The starting design was an antibody Fv set against a largely helical face of a DUF4287 domain-containing protein from Deinococcus.

Target sequence: MAKTPEQIKQSYYTNIETKTGVTIPDWLTQIRAKLQAGELARHSDIVDWLKTEHGLGHGYATLLAHDAMKAGEAS

Starting design: VH: EVTLKESGPALVKPTQTLTLTCTFSGFSLSTSGVGVGWIRQPPGKALEWLANINWEDEKDYNPSLKNRLTISKDTSKNQVVLTMTNMDPVDTATYYCAREIYGLFDVWGQGTMVTVSS VL: DIQMTQSPSSLSASVGDRVTITCLASEDVNVELAWYQQKPGKAPKLLIYAATSLDSGVPSRFSGSGSGTDYTLTISSLQPEDFATYYCQQYSLYPYTFGGGTKVEIK

Modelled complex:
């Protein structure tokens, strides 16, 4: 039985918080502040910023970027 | 249930272009966070990543093969297509497609063997 | 590119043995590390993701550990169905790269 995307996300959230010492809500707050200020605009900009400025791996950066942009698409 | 299946020719002549289609079910490339990738395995050798495409149509290629690969998707058909130009006998391998979730290949197709021979 | 070095390349073991396979990355892969099992003529099957998380339906005798550049897959008590080739894969940085594989054979 294959894992759902949500189960994979939970494993990643734990690892991000453990590795960085920064909570997921705090990450999203930082990213959304950059988006609001116009310093970042696209999913790929966020991914690149997280990887280059904060040293996150690609999978983690992609998840955080996805979550940060999702608030404007709220159900 | 998530499934993927590779289809394409079993035999290709040197210099020809290979076109492989991955047909999948149980998920959609319209779902954010989801992608499909291609991986190959020459007989008796290790796995080699080829290319990915994600829900945003972002494409990434193995730089060792970048000039030879093109990946595309048709979300309405649940298909991803890989083309590889200028095939050579060293490209003989089993080609797999797999679902990618935030970088992870969690479900794989059965693979299709492609032989490149005169 | 991140080079993934697996060791050993092959091993022989008996049913019931504890088996340890290692994977060394040339740079930090941020625990974005998967382990696959592959049997002859079959596709790879995901066992472990995020270095330590067991995929659904994978027996608890499989476990993953490690961080940074050093990662380990352990089979606590080898079973007949565990004779296969095992691959690690990093998904932290493009290009995604795989280890060379470890073939586990019956002794």
């Amino acid at each position: 039985m294959a894992k759902t995307p949500e189960q994979i996300k939970q494993s990643y959230y734990t690892n991000i918080e453990t590795k960085t010492g920064v909570t997921i809500p705090d990450w999203l707050t930082q990213i959304r502040a950059k988006l609001q200020a116009g310093e970042l605009a696209r999913h790929s900009d966020i991914v690149d910023w997280l990887k280059t400025e904060h040293g996150l791996g690609h999978g983690y950066a992609t998840l955080l970027a996805h979550d940060a942009m999702k608030a404007g698409e709220a159900s | 249930e998530v499934t993927l299946k590779e289809s394409g020719p079993a035999l290709v002549k040197p210099t020809q272009t290979l076109t492989l289609t991955c047909t999948f079910s149980g998920f959609s490339l319209s779902t954010s966070g989801v992608g499909v990738g291609w991986i190959r395995q020459p007989p008796g050798k290790a796995l080699e990543w080829l290319a990915n495409i994600n829900w945003e149509d972002e494409k990434d290629y193995n730089p060792s093969l970048k000039n030879r690969l093109t990946i595309s998707k048709d979300t309405s058909k649940n298909q991803v297509v890989l083309t590889m130009t200028n095939m050579d006998p060293v490209d003989t391998a089993t080609y797999y497609c797999a679902r990618e979730i935030y970088g992870l290949f969690d479900v794989w197709g059965q693979g299709t063997m492609v032989t490149v021979s005169s | 590119d991140i080079q993934m070095t697996q060791s050993p390349s092959s091993l022989s073991a008996s049913v019931g043995d504890r088996v340890t396979i290692t994977c060394l990355a040339s740079e930090d892969v941020n625990v974005e590390l998967a382990w696959y099992q592959q049997k002859p003529g079959k596709a790879p099957k995901l066992l472990i993701y995020a270095a330590t998380s067991l995929d659904s339906g994978v027996p608890s005798r499989f476990s993953g550990s490690g961080s940074g550049t050093d990662y380990t897959l352990t089979i606590s008590s080898l079973q007949p169905e565990d004779f296969a080739t095992y691959y690690c894969q990093q998904y932290s940085l493009y290009p995604y790269t795989f280890g060379g594989g470890t073939k586990v054979e019956i002794k």

All structures were modelled, and each edit's effect on binding was computed rather than measured. Numbering runs sequentially along each chain, not by an antibody scheme. Binder residues carry VH or VL, and unprefixed residues belong to the target.

In CDR-H3, VH Y102 lay against K9, Y12, T62, L63 and H66, while VH I101 and VH L104 met I8. From CDR-L1, VL E32 hydrogen-bonded to the backbone of G57, G59 and Y60, where a target loop runs into a helix. CDR-L3 gathered around H58 and Y12, and CDR-L2 reached K3, S11 and Y12. Each variant was made from, and compared with, the best design so far, called the parent sequence.

## Variant 1: VH L104V

VH L104V, in CDR-H3, lowered predicted affinity and was not kept. The leucine had rested against I8, and the valine version could not be placed reliably. Valine is shorter and branches nearer the backbone, so it may have failed to reach that hydrophobic partner.

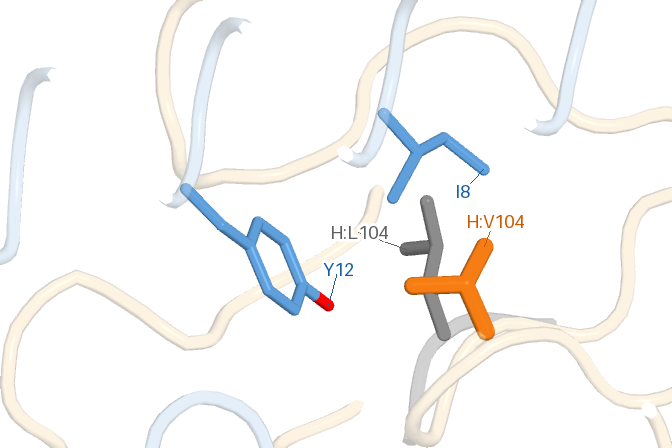
VH L104V near target I8 and Y12, with the old side chain in gray, the new one in orange and target residues in blue. In every panel, a dashed line is a polar contact in that particular model; the text goes by what most predictions agree on, which may be fewer bonds.

## Variant 2: VH Y102F + VL Y94L

With VH Y102F + VL Y94L, predicted affinity rose, and the pair entered the parent sequence. VH F102 gave up the hydroxyl's hydrogen bond to H66 but kept the ring's packing and the backbone bond to Y12. In CDR-L3, VL L94 leaned on H58 as the tyrosine had, and nearby VL Y91 gained a backbone hydrogen bond with G59. Both edits removed a polar group while preserving packing, but this variant alone could not divide the credit.

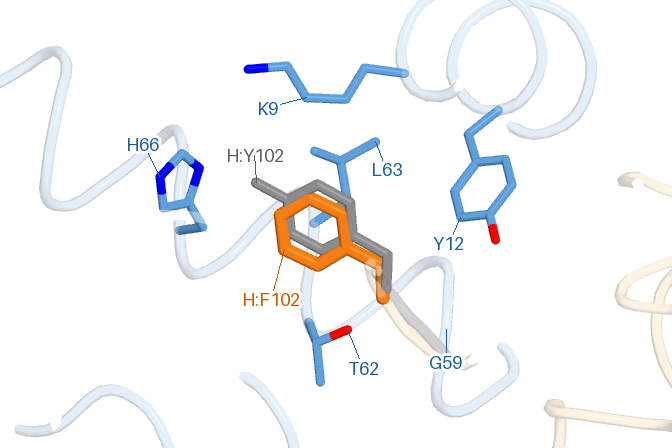
VH Y102F among target K9, Y12, T62, L63 and H66.

## Variant 3: VH E56R

The CDR-H2 charge reversal VH E56R left predicted affinity about the same, so the parent sequence stood. The glutamate had only grazed H43, whereas arginine formed a salt bridge with E73. VH I101 also gained a backbone bond to Y12, but VH E58 lost its hydrogen bond to H43. The gains and the loss may have offset each other.

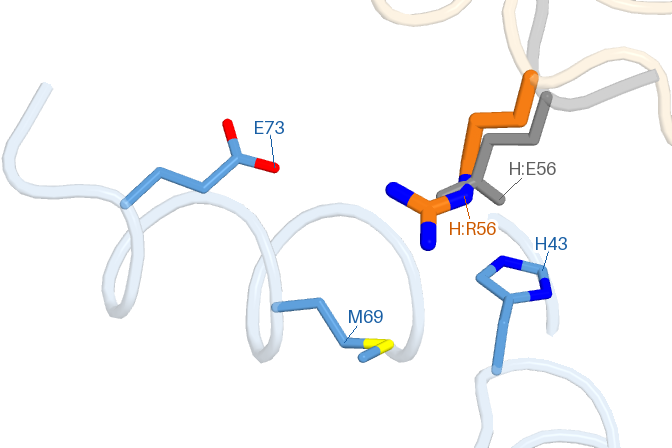
VH E56R with target H43, M69 and E73.

## Variant 4: VH F102V

VH F102V made predicted affinity fall sharply and was discarded. The phenylalanine had spanned K9 and Y12 on one helix and T62, L63 and H66 on another. No dependable pose emerged with valine, which was probably too small to cover a surface suited to a broad, flat ring.

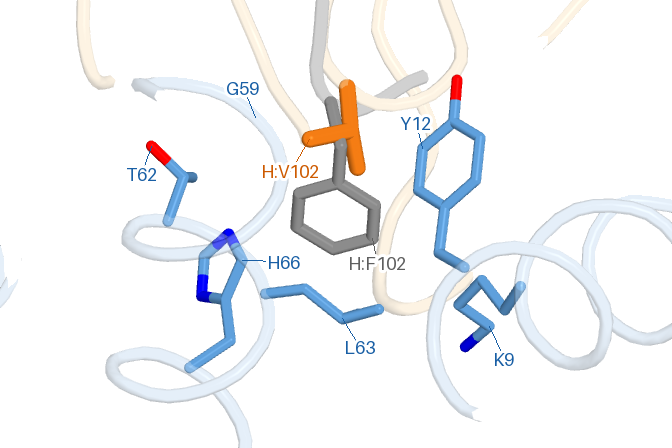
VH F102V beside target K9, Y12, T62, L63 and H66.

## Variant 5: VL E32M

With VL E32M, in CDR-L1, predicted affinity was far lower, and glutamate stayed. It had hydrogen-bonded to the backbone of G57, G59 and Y60 while packing against them. The first turn of a helix exposes backbone NH groups that suit a carboxylate. Methionine cannot satisfy them in the same way, a likely reason for the drop, although its own placement was uncertain.

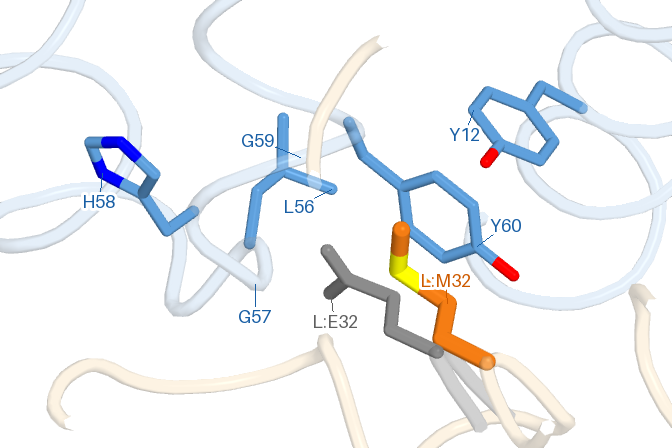
VL E32M with target Y12 and the stretch from L56 to Y60.

## Variant 6: VL L93D

VL L93D, in CDR-L3, gave higher predicted affinity and was carried forward. The leucine had made only glancing contact with H58, while aspartate formed a salt bridge with K51. The benefit plausibly came from replacing an underused hydrophobic group with a charge that complemented the nearby lysine.

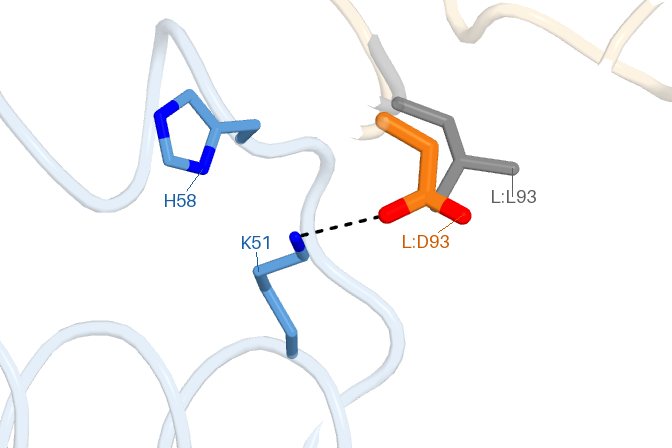
VL L93D near target K51 and H58.

## Variant 7: VH F102I + VL D55Y

After VH F102I + VL D55Y, predicted affinity fell steeply, and neither edit was kept. The isoleucine still met Y12, T62 and L63 and added G59, but no longer reached K9 or H66. In CDR-L2, where aspartate had scarcely met K3, tyrosine lay against A2 and K3 and bonded to the K3 backbone.

Other contacts shifted too: VH E56 gained a hydrogen bond to H66, for example, while VL A50 lost Y12 and VL S53 lost S11. Losing the VH F102 ring was a plausible cause, given the valine result, but the two edits were not tested separately.

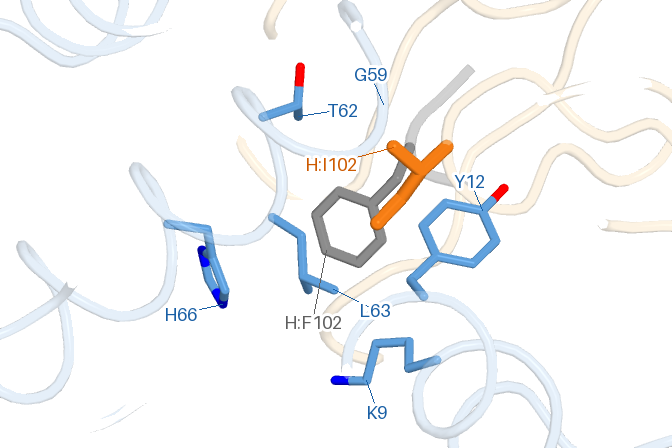
VH F102I among target K9, Y12, G59, T62, L63 and H66.

## Variant 8: VH E58D

Under VH E58D, in CDR-H2, predicted affinity hardly moved, and the edit was left behind. Glutamate had hydrogen-bonded to H43 and to the backbone of H43 and S44. The shorter aspartate paired with R42 instead, apparently trading those interactions for a salt bridge of similar worth.

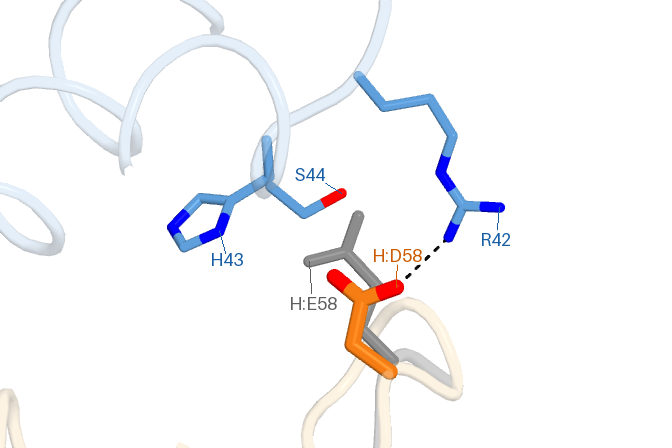
VH E58D next to target R42, H43 and S44.

## Variant 9: VH G33A

VH G33A added a methyl group in CDR-H1, and predicted affinity fell. Alanine pressed against H66, which glycine had only brushed, but neighboring VH S32 lost its hydrogen bond to that histidine. VL E32 also lost a bond to the H58 backbone, and VL A50 its contact with Y12. The extra bulk may have nudged the interface out of alignment, and glycine was retained.

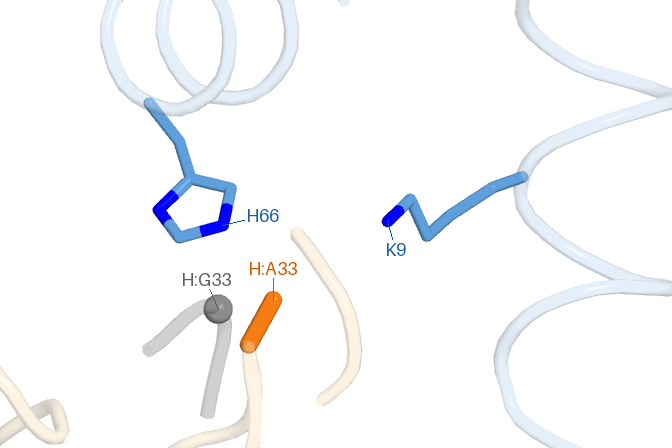
VH G33A with target K9 and H66.

## Variant 10: VH F102Y

The reversion VH F102Y gave lower predicted affinity, so phenylalanine remained. Tyrosine recovered its hydrogen bond to H66 but lost both packing and the backbone bond at Y12. The contacts of VH E58 with H43, VL E32 with H58 and VL Y49 with K3 also suffered.

This isolated the hydroxyl and favored phenylalanine, at least in this parent sequence. Accommodating the hydroxyl may have cost more than its bond returned, though the starting design showed that tyrosine here could also reach Y12.

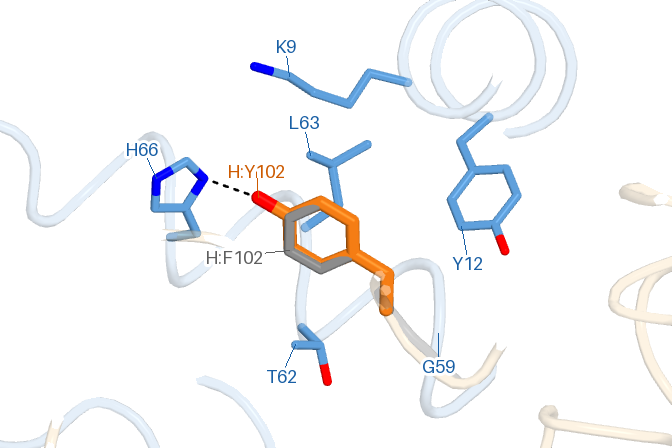
VH F102Y amid target K9, Y12, T62, L63 and H66.

## Variant 11: VL Y91F

With VL Y91F, in CDR-L3, predicted affinity was higher, making this the new parent sequence. The ring lost its hydrogen bond to Y12 but still lay against it, now also touching G59 and Y60, and the backbone bond with G59 survived. Broader packing may have outweighed the losses, which included VL Y49's contact with K3 and VL Y96's hydrogen bond to H58.

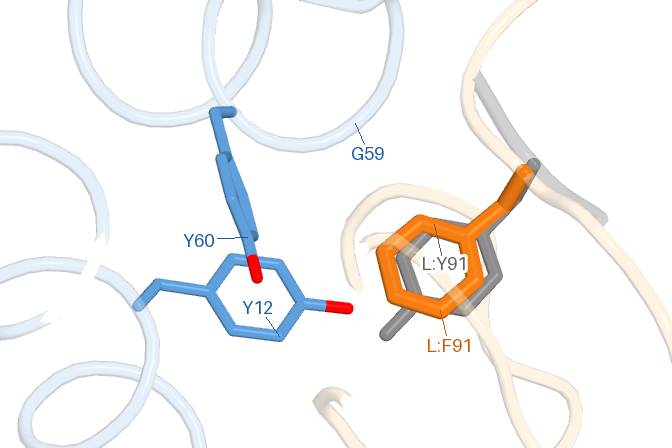
VL Y91F beside target Y12, G59 and Y60.

## Variant 12: VL E32W

VL E32W sent predicted affinity far lower and was rejected. In the parent sequence, glutamate bonded to the backbone all along G57 to Y60, and the tryptophan version yielded no trustworthy arrangement. Bulk may have contributed, but since flexible methionine also fared badly, the missing carboxylate was the simpler shared explanation.

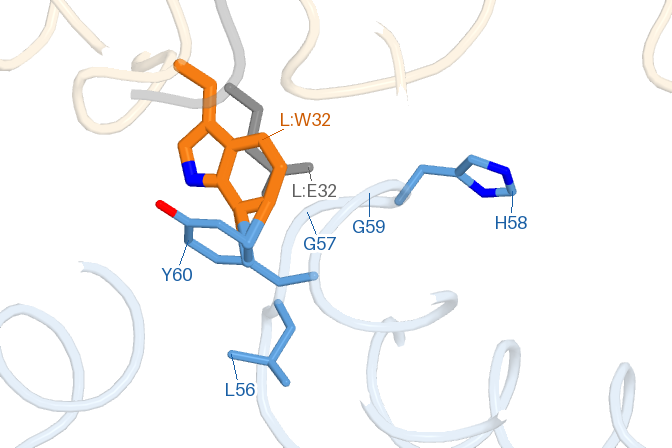
VL E32W against target L56, G57, H58, G59 and Y60.

## Variant 13: VL V31T

VL V31T, in CDR-L1, raised predicted affinity and joined the parent sequence. Valine had sat against N15 and Y60, whereas threonine hydrogen-bonded to both and kept the backbone bond to Y60. The two side chains have nearly the same shape, so the hydroxyl probably satisfied these polar neighbors with little rearrangement.

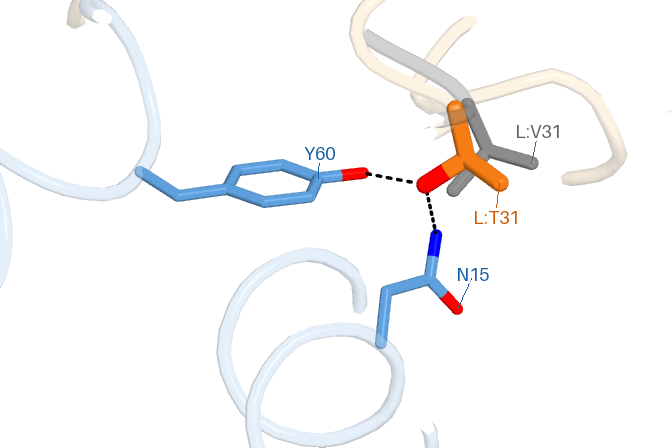
VL V31T with target N15 and Y60.

## Variant 14: VH V34M

For VH V34M, in CDR-H1, predicted affinity was essentially unchanged, and valine stayed. It had lacked any consistent target contact, while the longer methionine reached P5. However, K3 lost its hydrogen bond with the VH D106 backbone and its salt bridge and packing with VL D55, perhaps cancelling the gain.

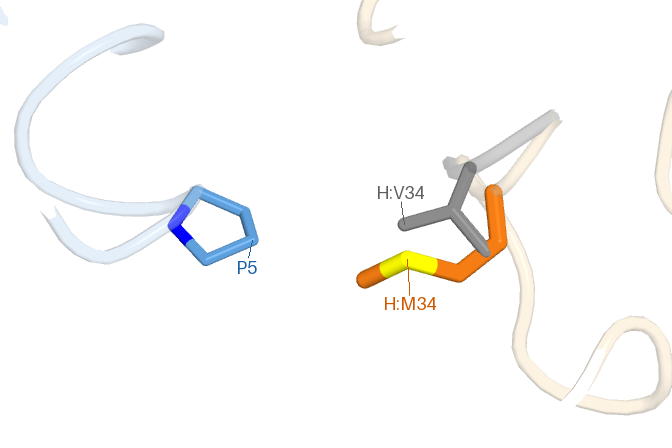
VH V34M near target P5.

## Variant 15: VH V107T

VH V107T, at the end of CDR-H3, kept predicted affinity roughly level and was not adopted. Valine had just skimmed K3, and threonine found no lasting partner. VH D106 again lost its backbone bond to K3, suggesting that this bond contributed little.

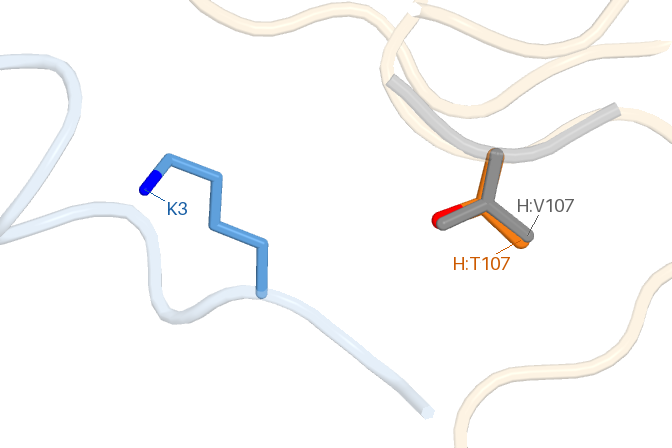
VH V107T near target K3.

## Variant 16: VH I101W

With VH I101W, in CDR-H3, predicted affinity held about steady, and the parent sequence was unchanged. Tryptophan rested on P5 and I8 just as isoleucine had. The site seemed to have room for a larger side chain without offering it new partners.

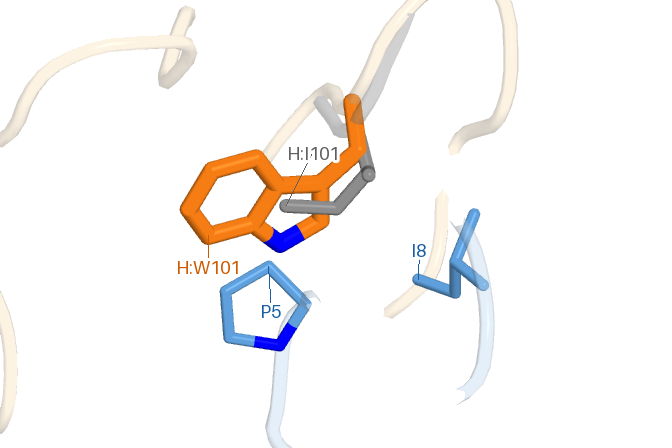
VH I101W beside target P5 and I8.

## The final design and what the target wants

The best design came from variant 13 and carried VH Y102F + VL V31T + VL Y91F + VL L93D + VL Y94L. Its predicted affinity was far higher than the starting design's, and its interface was modelled with confidence.

Final design: VH: EVTLKESGPALVKPTQTLTLTCTFSGFSLSTSGVGVGWIRQPPGKALEWLANINWEDEKDYNPSLKNRLTISKDTSKNQVVLTMTNMDPVDTATYYCAREIFGLFDVWGQGTMVTVSS VL: DIQMTQSPSSLSASVGDRVTITCLASEDVNTELAWYQQKPGKAPKLLIYAATSLDSGVPSRFSGSGSGTDYTLTISSLQPEDFATYYCQQFSDLPYTFGGGTKVEIK

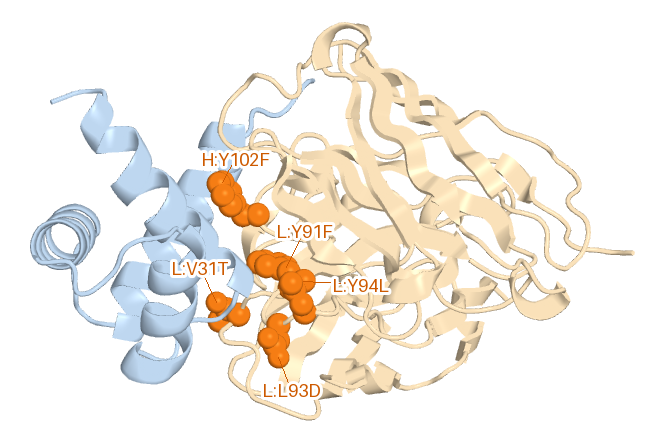
The whole final complex, with the target in pale blue, the binder in pale orange and side chains that differ from the start as orange spheres.

The predictions favored two anchors. One was an aromatic ring at VH 102, preferably phenylalanine, bridging K9 and Y12 to T62, L63 and H66. The other was glutamate at VL 32, engaging the backbone from G57 to Y60. Around them, they favored phenylalanine at VL 91 against Y12 and G59, leucine at VH 104 against I8, threonine at VL 31 for N15 and Y60, and aspartate at VL 93 opposite K51. Leucine at VL 94 fitted against H58, but its separate value was not established.

The changes to avoid, by these predictions, were smaller aliphatic residues at VH 102, hydrophobic replacements for VL E32, a shorter side chain at VH 104 and added bulk at VH 33. The edits tried at VH 34, 56, 58, 101 and 107 made little difference, even when they created a contact. Hydroxyl groups had to be judged site by site: the models preferred one beside N15 and Y60, but plain phenyl rings at VH 102 and VL 91, next to Y12.